A helical minibinder against HpxZ

The binder covers a patch of the Actinoplanes oxalurate catabolism protein HpxZ formed by two helical stretches and nearby loops. Leucine, isoleucine and alanine side chains lie there among several glutamates, with a proline and an arginine to one side. All structures and binding outcomes described here are computed predictions, and none comes from an assay.

Target sequence: MEIDRPDVIAEVGAAFEAYERALVANDVEAILGFFAPRALRYGIADQQAGIEEQAEWRLAQGGLPPGRRLKDTDIQAYGVSTAIVTTLFGYPGSDVLGRQSQTWVRLPEGWRIVHAHVSEPSA

Starting binder sequence: SKANEIRKLIKEAFKVLKEVTDKAEEEDGEDAKEFKEEIKEKMEELLKEAKKIVKEAGDDDPEVNKLAEEFVKVAKIVFKVLKIYFPD

The predicted pose of the binder on its target:
């Protein structure tokens, strides 16, 4: 199994950047296009099993606060079809950094998130 | 009420979304064209009903209009997911 193959890293990186743009814009339609149909997402205070639950949740709430910044974004690729993307994220006015972890897989339709976890450390 | 009628359509649209995502996990290429047309037909009927409710409410009802906008957002998601997993 090849690890961190440069072309795989570049593909996942481009997909992740596109996902983050959709997330910052709160473009729910685009956001959901990055998730596999049954992807499990654990949010800071919520969870969704599959695109339908995530659609309902995201439409019931507003988008992210302004000023989201990423720190220490990392991509690990295992073979040509699996990758883990992790990053810290923060907002102006707080020293607390959240943590985001995503498992990406290459499906026939393109790279998709199959599992996501978001947490914040306790103060 | 007209707001409750649209809320029902929104619930139906989420049910359709669930059907699409469940079907996308099945790798059945032969049924895909028929399923895609069935979903399009369901959503077109829901869209027609939503338009009728807005018109009957007088087009100026803020609650009905807000719910109609929410319905359109769900419908767009259904078609997006349908296009991703059941392409032409």
């Amino acid at each position: 199994m090849e690890i961190d193959r440069p072309d795989v890293i570049a593909e996942v990186g481009a997909a992740f950047e596109a996902y983050e743009r959709a997330l910052v814009a709160n473009d729910v339609e685009a956001i959901l296009g990055f998730f596999a149909p049954r992807a499990l997402r654990y949010g800071i205070a919520d969870q969704q099993a599959g695109i339908e639950e995530q659609a309902e949740w995201r439409l019931a709430q507003g988008g992210l606060p302004p000023g989201r910044r990423l720190k220490d974004t990392d991509i690990q690729a295992y073979g040509v079809s699996t990758a883990i993307v992790t990053t810290l994220f923060g907002y102006p006015g707080s020293d607390v950094l959240g943590r985001q972890s995503q498992t990406w897989v290459r499906l026939p339709e393109g790279w998709r998130i199959v599992h996501a976890h978001v947490s914040e450390p306790s103060a | 009420s007209k707001a409750n009628e649209i809320r029902k359509l929104i619930k139906e649209a989420f049910k359709v979304l669930k059907e699409v995502t469940d079907k996308a996990e099945e790798e059945d290429g032969e049924d895909a064209k028929e399923f895609k047309e069935e979903i399009k037909e369901k959503m077109e009927e829901l869209l027609k009903e939503a338009k009728k409710i807005v018109k009957e409410a007088g087009d100026d009802d803020p609650e009905v209009n807000k719910l109609a906008e929410e319905f359109v957002k769900v419908a767009k998601i259904v078609f997006k997911v349908l296009k991703i997993y059941f392409p032409d």

The 88-residue binder meets the target with its first helix (positions 14 to 25 at the interface) and its third (73 to 85). Each step applies several changes to the current lead, initially the starting design, and is compared with that lead.

Step 1 makes F14H, K73L and I84Y. Binder F14 lies against target E52, A55, E56 and L59, while K73 meets target L59 and I84 meets target E109. The variant is predicted to bind far worse and has no reliable placement. Histidine may be too polar for the phenylalanine's site, though any of the changes could be responsible.

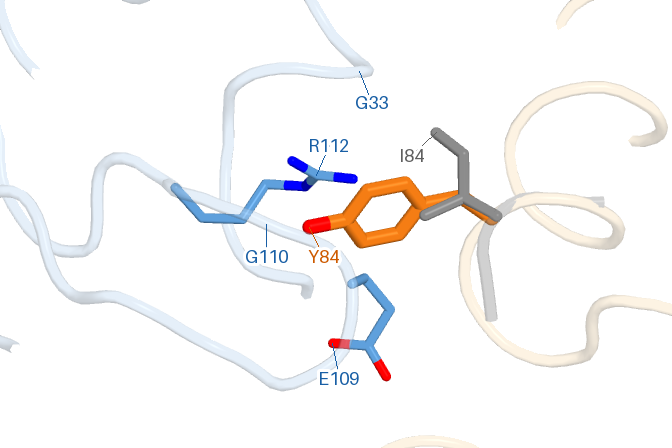
I84Y laid onto the lead's pose near target G33, E109 and R112, with the old side chain gray, the new one orange and target residues blue. Here and below, any dashes link polar atoms that lie close in one sampled model; only those that persist from model to model count as bonds in the text.

Step 2 combines F14M, E25A, K76I and I77T. Besides F14, this replaces binder E25, which rests on target R38; K76, which grazes target E29; and I77, which touches target E29, L32, A55 and L59. Predicted affinity decreases sharply, and the binding mode is uncertain. Threonine may cover the two target leucines less well than isoleucine does.

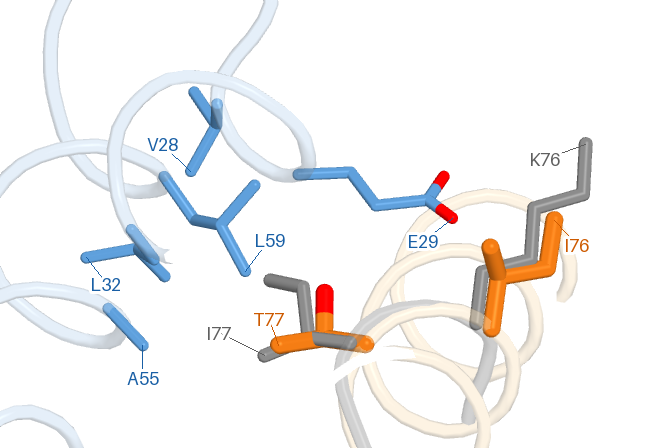
I77T and K76I laid onto the lead's pose near target E29, L32, A55 and L59.

Step 3 introduces F14R, K73W and K76W, replacing the phenylalanine on the target's E52–L59 stretch and the lysines beside target L59 and E29. The calculation strongly disfavors the set and finds no dependable complex. Arginine could in principle pair with the target's glutamates, but lost nonpolar contact or the bulk of two tryptophans may matter more.

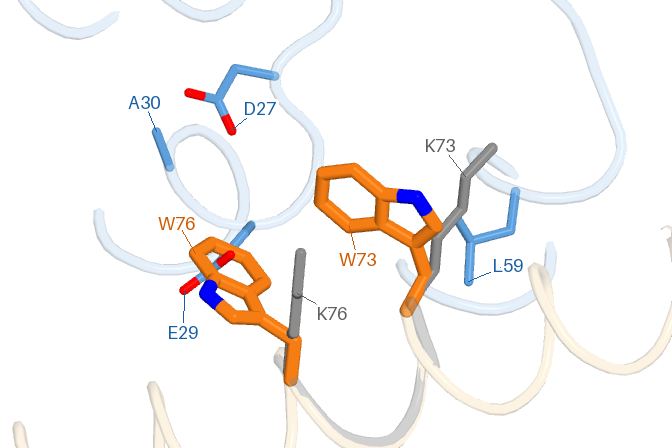
K73W and K76W laid onto the lead's pose near target D27, E29 and L59.

Step 4 makes K73E, I77E, K80E and Y85T. Binder K73 and I77 share target L59, and K80 lies against target E29. Binder Y85 touches target P37 and E109 and hydrogen-bonds to the backbone of target F35. The combination is predicted to be highly deleterious, with no trustworthy pose. Three added glutamates facing an acidic surface make repulsion a plausible cause.

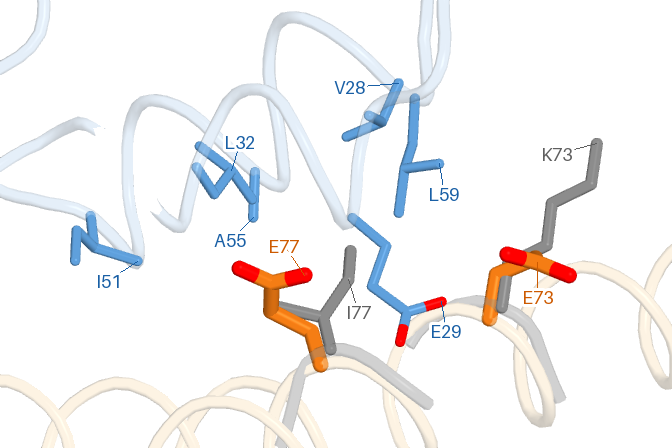
I77E and K73E laid onto the lead's pose near target E29, L32 and L59.

In step 5 the changes are L17V, E25D, K76E and I77F. Binder L17 sits on target I51 and E52, E25 on target R38, and K76 and I77 near target E29, with I77 also covering the target leucines. By the score the variant is far inferior, and its position is unresolved. Valine may fall short of I51, while phenylalanine may crowd its site.

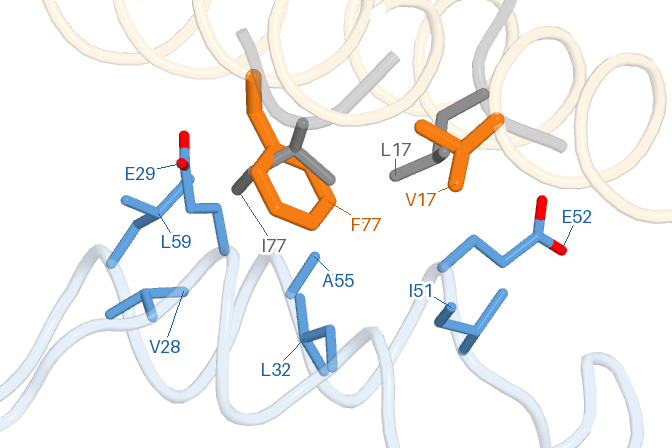
I77F and L17V with target L32, I51, E52 and L59.

Step 6 brings F14V, K18Y, A24S and I84L. Binder F14 and K18 both touch target E52, A24 touches target P37, and I84 touches target E109. Predicted affinity decreases steeply, and no convincing arrangement emerges. Valine removes much of the surface at position 14, a possible but unproven cause.

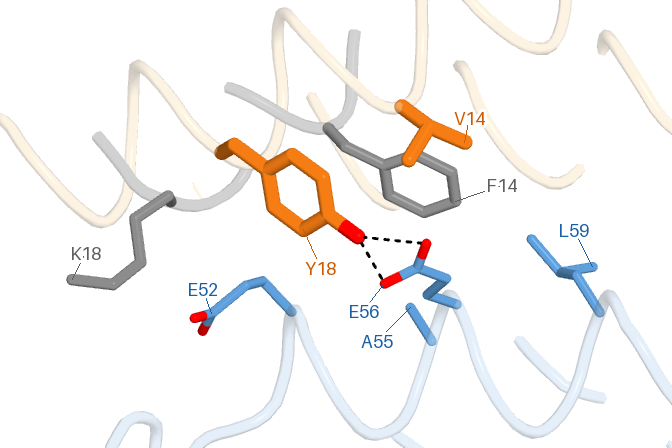
F14V and K18Y with target E52, A55, E56 and L59.

Step 7 applies F14I, K18P, E25D and K80M. The old residues contact the target's E52–L59 stretch, E52, R38 and E29, respectively. This design is predicted to bind much worse, in a shifted pose. Binder D25 forms a salt bridge with target R38, M80 adds target L32, and T21 hydrogen-bonds to target E52. However, I14 retains only target L59, P18 only skims the surface, and T21 leaves target I51. Proline lacks a backbone amide hydrogen and probably disturbs the first helix.

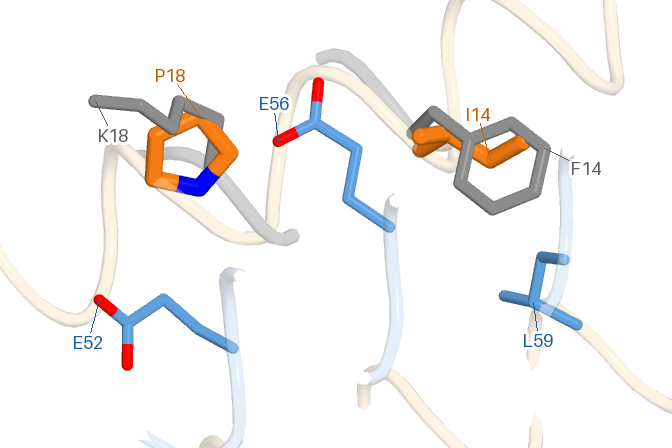
F14I and K18P with target E52, E56 and L59, the old binder laid onto the new pose.

Step 8 makes F14L, E25A and V74L. Binder F14 spans target E52 to L59, E25 rests on target R38, and V74 only brushes target L59. Predicted affinity increases, and this becomes the current lead. Binder L14 keeps target E52 and E56 but gives up A55 and L59, while the longer L74 now sits against L59. Binder A25 still touches target R38, and Y85 loses its backbone hydrogen bond. The two leucines may share the surface better than phenylalanine and valine did, although no change is tested alone. E25A also appeared in step 2, so it does not guarantee a gain.

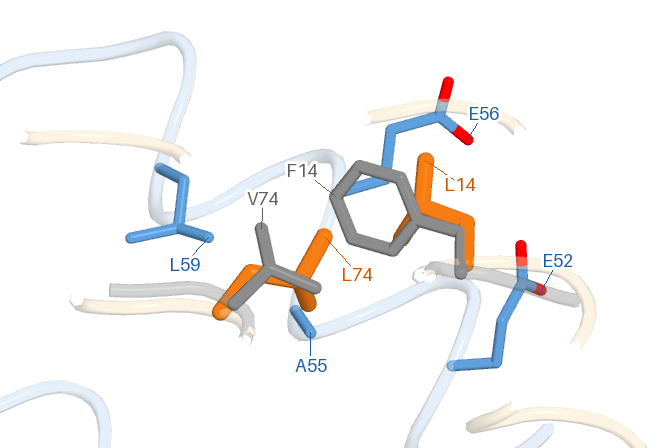
F14L and V74L with target E52, A55, E56 and L59.

Step 9 tries L14N, E70V, K76H and I77R. In this lead, binder L14 touches target E52 and E56, E70 touches target L59, K76 lightly meets target E29, and I77 covers target E29, L32 and L59. The changes are strongly disfavored by the calculation, which cannot place the binder reliably. Asparagine and arginine put polar groups where aliphatic side chains made contact, probably at a cost.

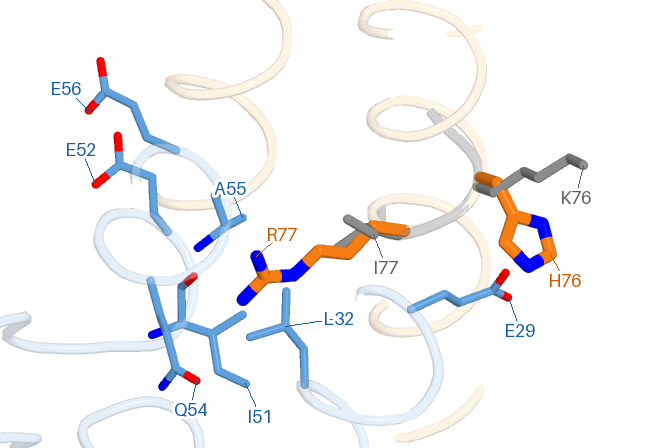
I77R and K76H laid onto the lead's pose near target E29, L32, I51 and A55.

Step 10 consists of L17V, K73Q and L74F. Binder L17 lies on target I51 and E52, and K73 and L74 both meet target L59. The result is far inferior by the score and lacks a credible pose. As in step 5, shortening residue 17 may weaken contact with I51, and a rigid ring at 74 may also fit poorly.

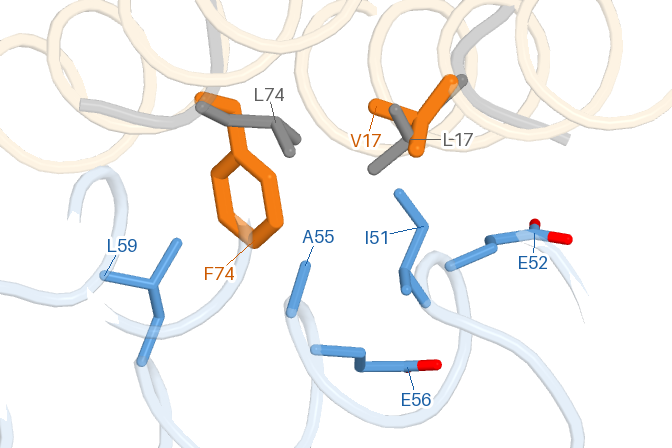
L74F and L17V with target I51, E52 and L59.

Step 11 makes L17K, L74T and K80M, replacing the binder leucines on target I51 and L59 and the lysine on target E29. Binding is predicted to be much worse, and the binder shifts. Its K17 forms salt bridges with target E52 and E56, its K83 forms one with target E29, and M80 reaches target L32 and L59. Yet K17 leaves I51, T74 has no stable partner, and L14 loses both target glutamates. Exposed salt bridges apparently do not make up for the lost packing.

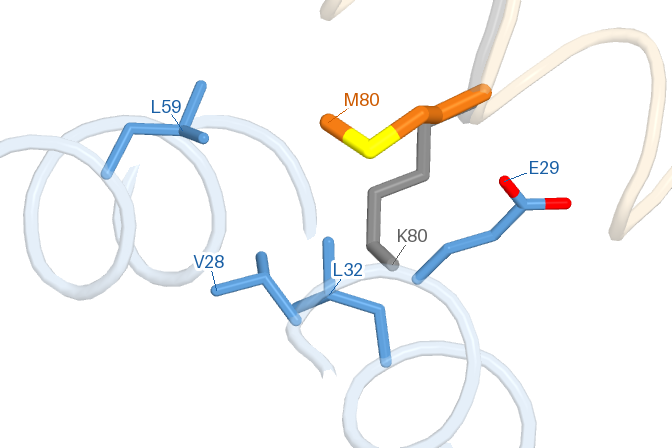
K80M with target V28, E29, L32 and L59, the old binder laid onto the new pose.

Step 12 introduces L74Y, I77Q, K80Y and I84V. Binder L74 and I77 share target L59, K80 touches target E29, and I84 touches target E109. The set is predicted to be severely deleterious, leaving the binding mode undetermined. Two bulky tyrosines and a polar glutamine may spoil the third helix's fit against the target leucines.

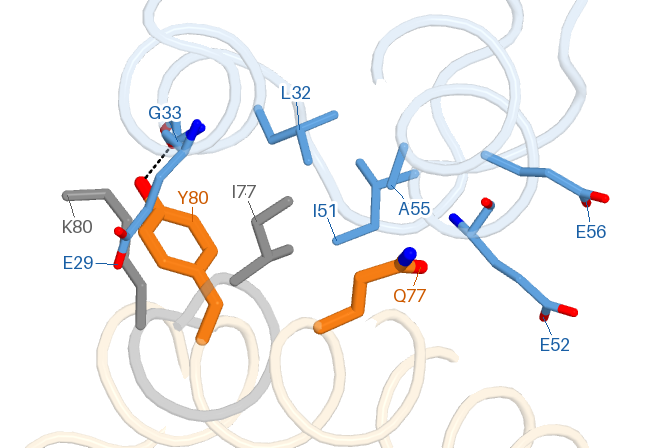
I77Q and K80Y with target E29, L32, I51 and A55.

Step 13 combines L14Y, L17T, T21Q and E70V. Binder L14 and L17 meet target E52, L17 and T21 meet target I51, T21 also reaches target P37, and E70 meets target L59. A large decrease in predicted affinity follows, with no well-defined complex. Both neighbors of I51 become more polar, which may leave it poorly covered.

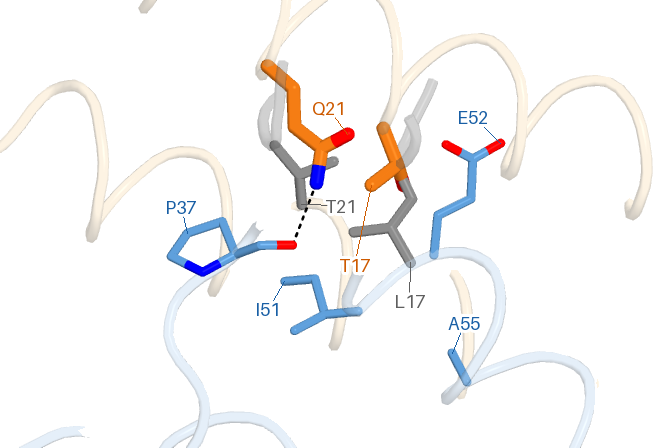
T21Q and L17T with target P37, I51 and E52.

Step 14 makes L47E, E70R, I77V and V81Q. Binder L47, on the second helix, has no lasting target contact. Binder E70 touches target L59, I77 covers target E29, L32 and L59, and V81 grazes target I51. The variant is predicted to bind better and becomes the current lead. Binder Q81 hydrogen-bonds to the backbone of target L32 and rests against I51. Binder V77 trades target L59 for V28, and R70 reaches target A60 as well as L59. The new hydrogen bond and the added positive charge near an acidic surface are plausible contributors, but neither is isolated. Binder E47 remains out of contact, so the contacts cannot explain any part it plays.

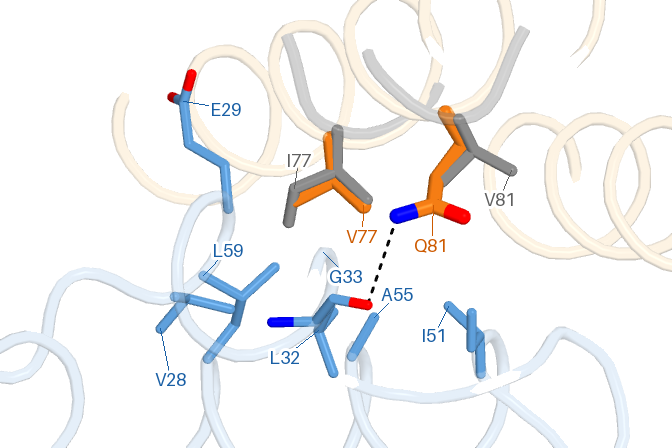
I77V and V81Q with target V28, E29, L32, I51 and L59.

Step 15 applies L17A, L74E, V77I and I84A. The outgoing residues touch target I51 and E52; L59; V28, E29 and L32; and E109, respectively. The calculation disfavors this design heavily and gives no secure placement. Isoleucine served at 77 in earlier leads, so the two truncations and the charge beside L59 are likelier causes.

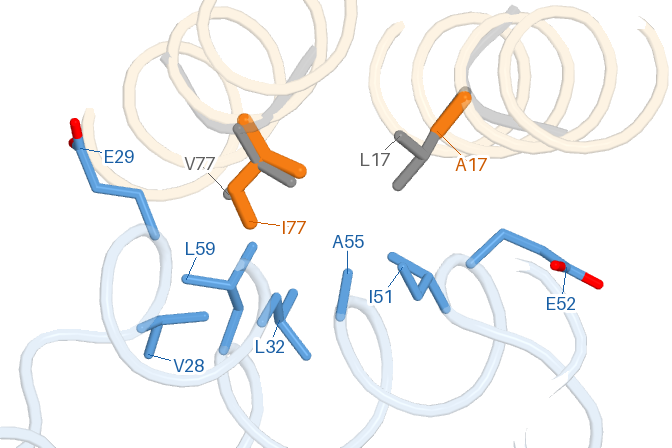
V77I and L17A laid onto the lead's pose near target V28, L32, I51 and E52.

Step 16 makes L14F, K18R, L74V and K76Y. Binder L14 now touches target E56, K18 touches target E52, L74 touches target L59, and K76 skims target E29. The design is predicted to bind far worse, and its pose is uncertain. Restoring the starting residues at 14 and 74 may undo the gain of step 8. That pair did support a pose originally, however, so the other changes or the altered background probably contribute.

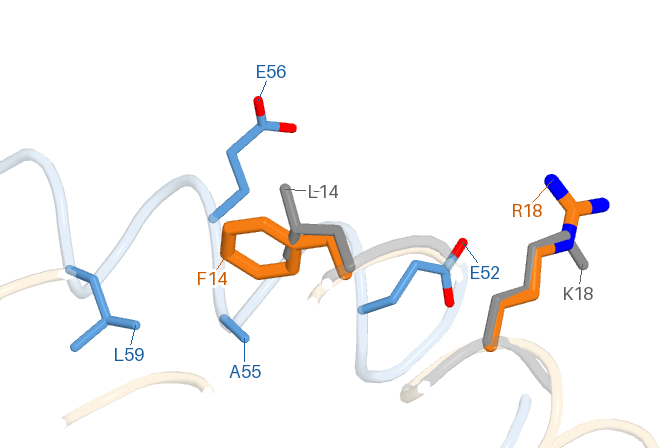
L14F and K18R laid onto the lead's pose near target E52, E56 and L59.

The best design is that of step 14, carrying F14L, E25A, L47E, E70R, V74L, I77V and V81Q. It is predicted to bind better than the starting design, and its interface is modelled with confidence.

Final binder sequence: SKANEIRKLIKEALKVLKEVTDKAAEEDGEDAKEFKEEIKEKMEELEKEAKKIVKEAGDDDPEVNKLAERFVKLAKVVFKQLKIYFPD

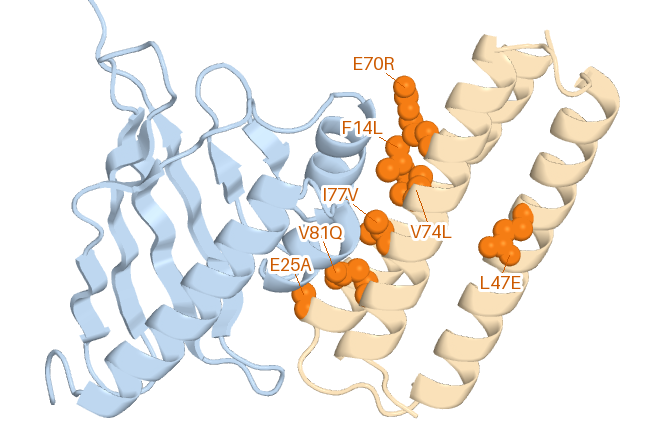
The final complex, with the target pale blue, the binder pale orange and side chains that differ from the start as orange spheres.

Because the changes came in groups, the lessons for individual positions are inferences. The predictions favor modest aliphatic side chains at the center of the interface: binder leucines at 14, 17 and 74 against target E56, I51 and L59, and valine or isoleucine at 77 against target L32. Alongside these, they favor a design with glutamine at 81 bonding to the target's L32 backbone and arginine at 70 over target L59 and A60. Binder K18, T21, K73, I84 and Y85 persist in every lead and form a rim against target E52, P37, L59 and E109, while alanine suffices at 25 beside target R38.

The predictions disfavor designs that shorten L17, put polar residues at 14, 17, 74 or 77, or place aromatic rings at 74 or 77. Proline within the first helix and clustered glutamates on the third helix's binding face also appear unfavorable, as does gaining salt bridges at the expense of nonpolar contact.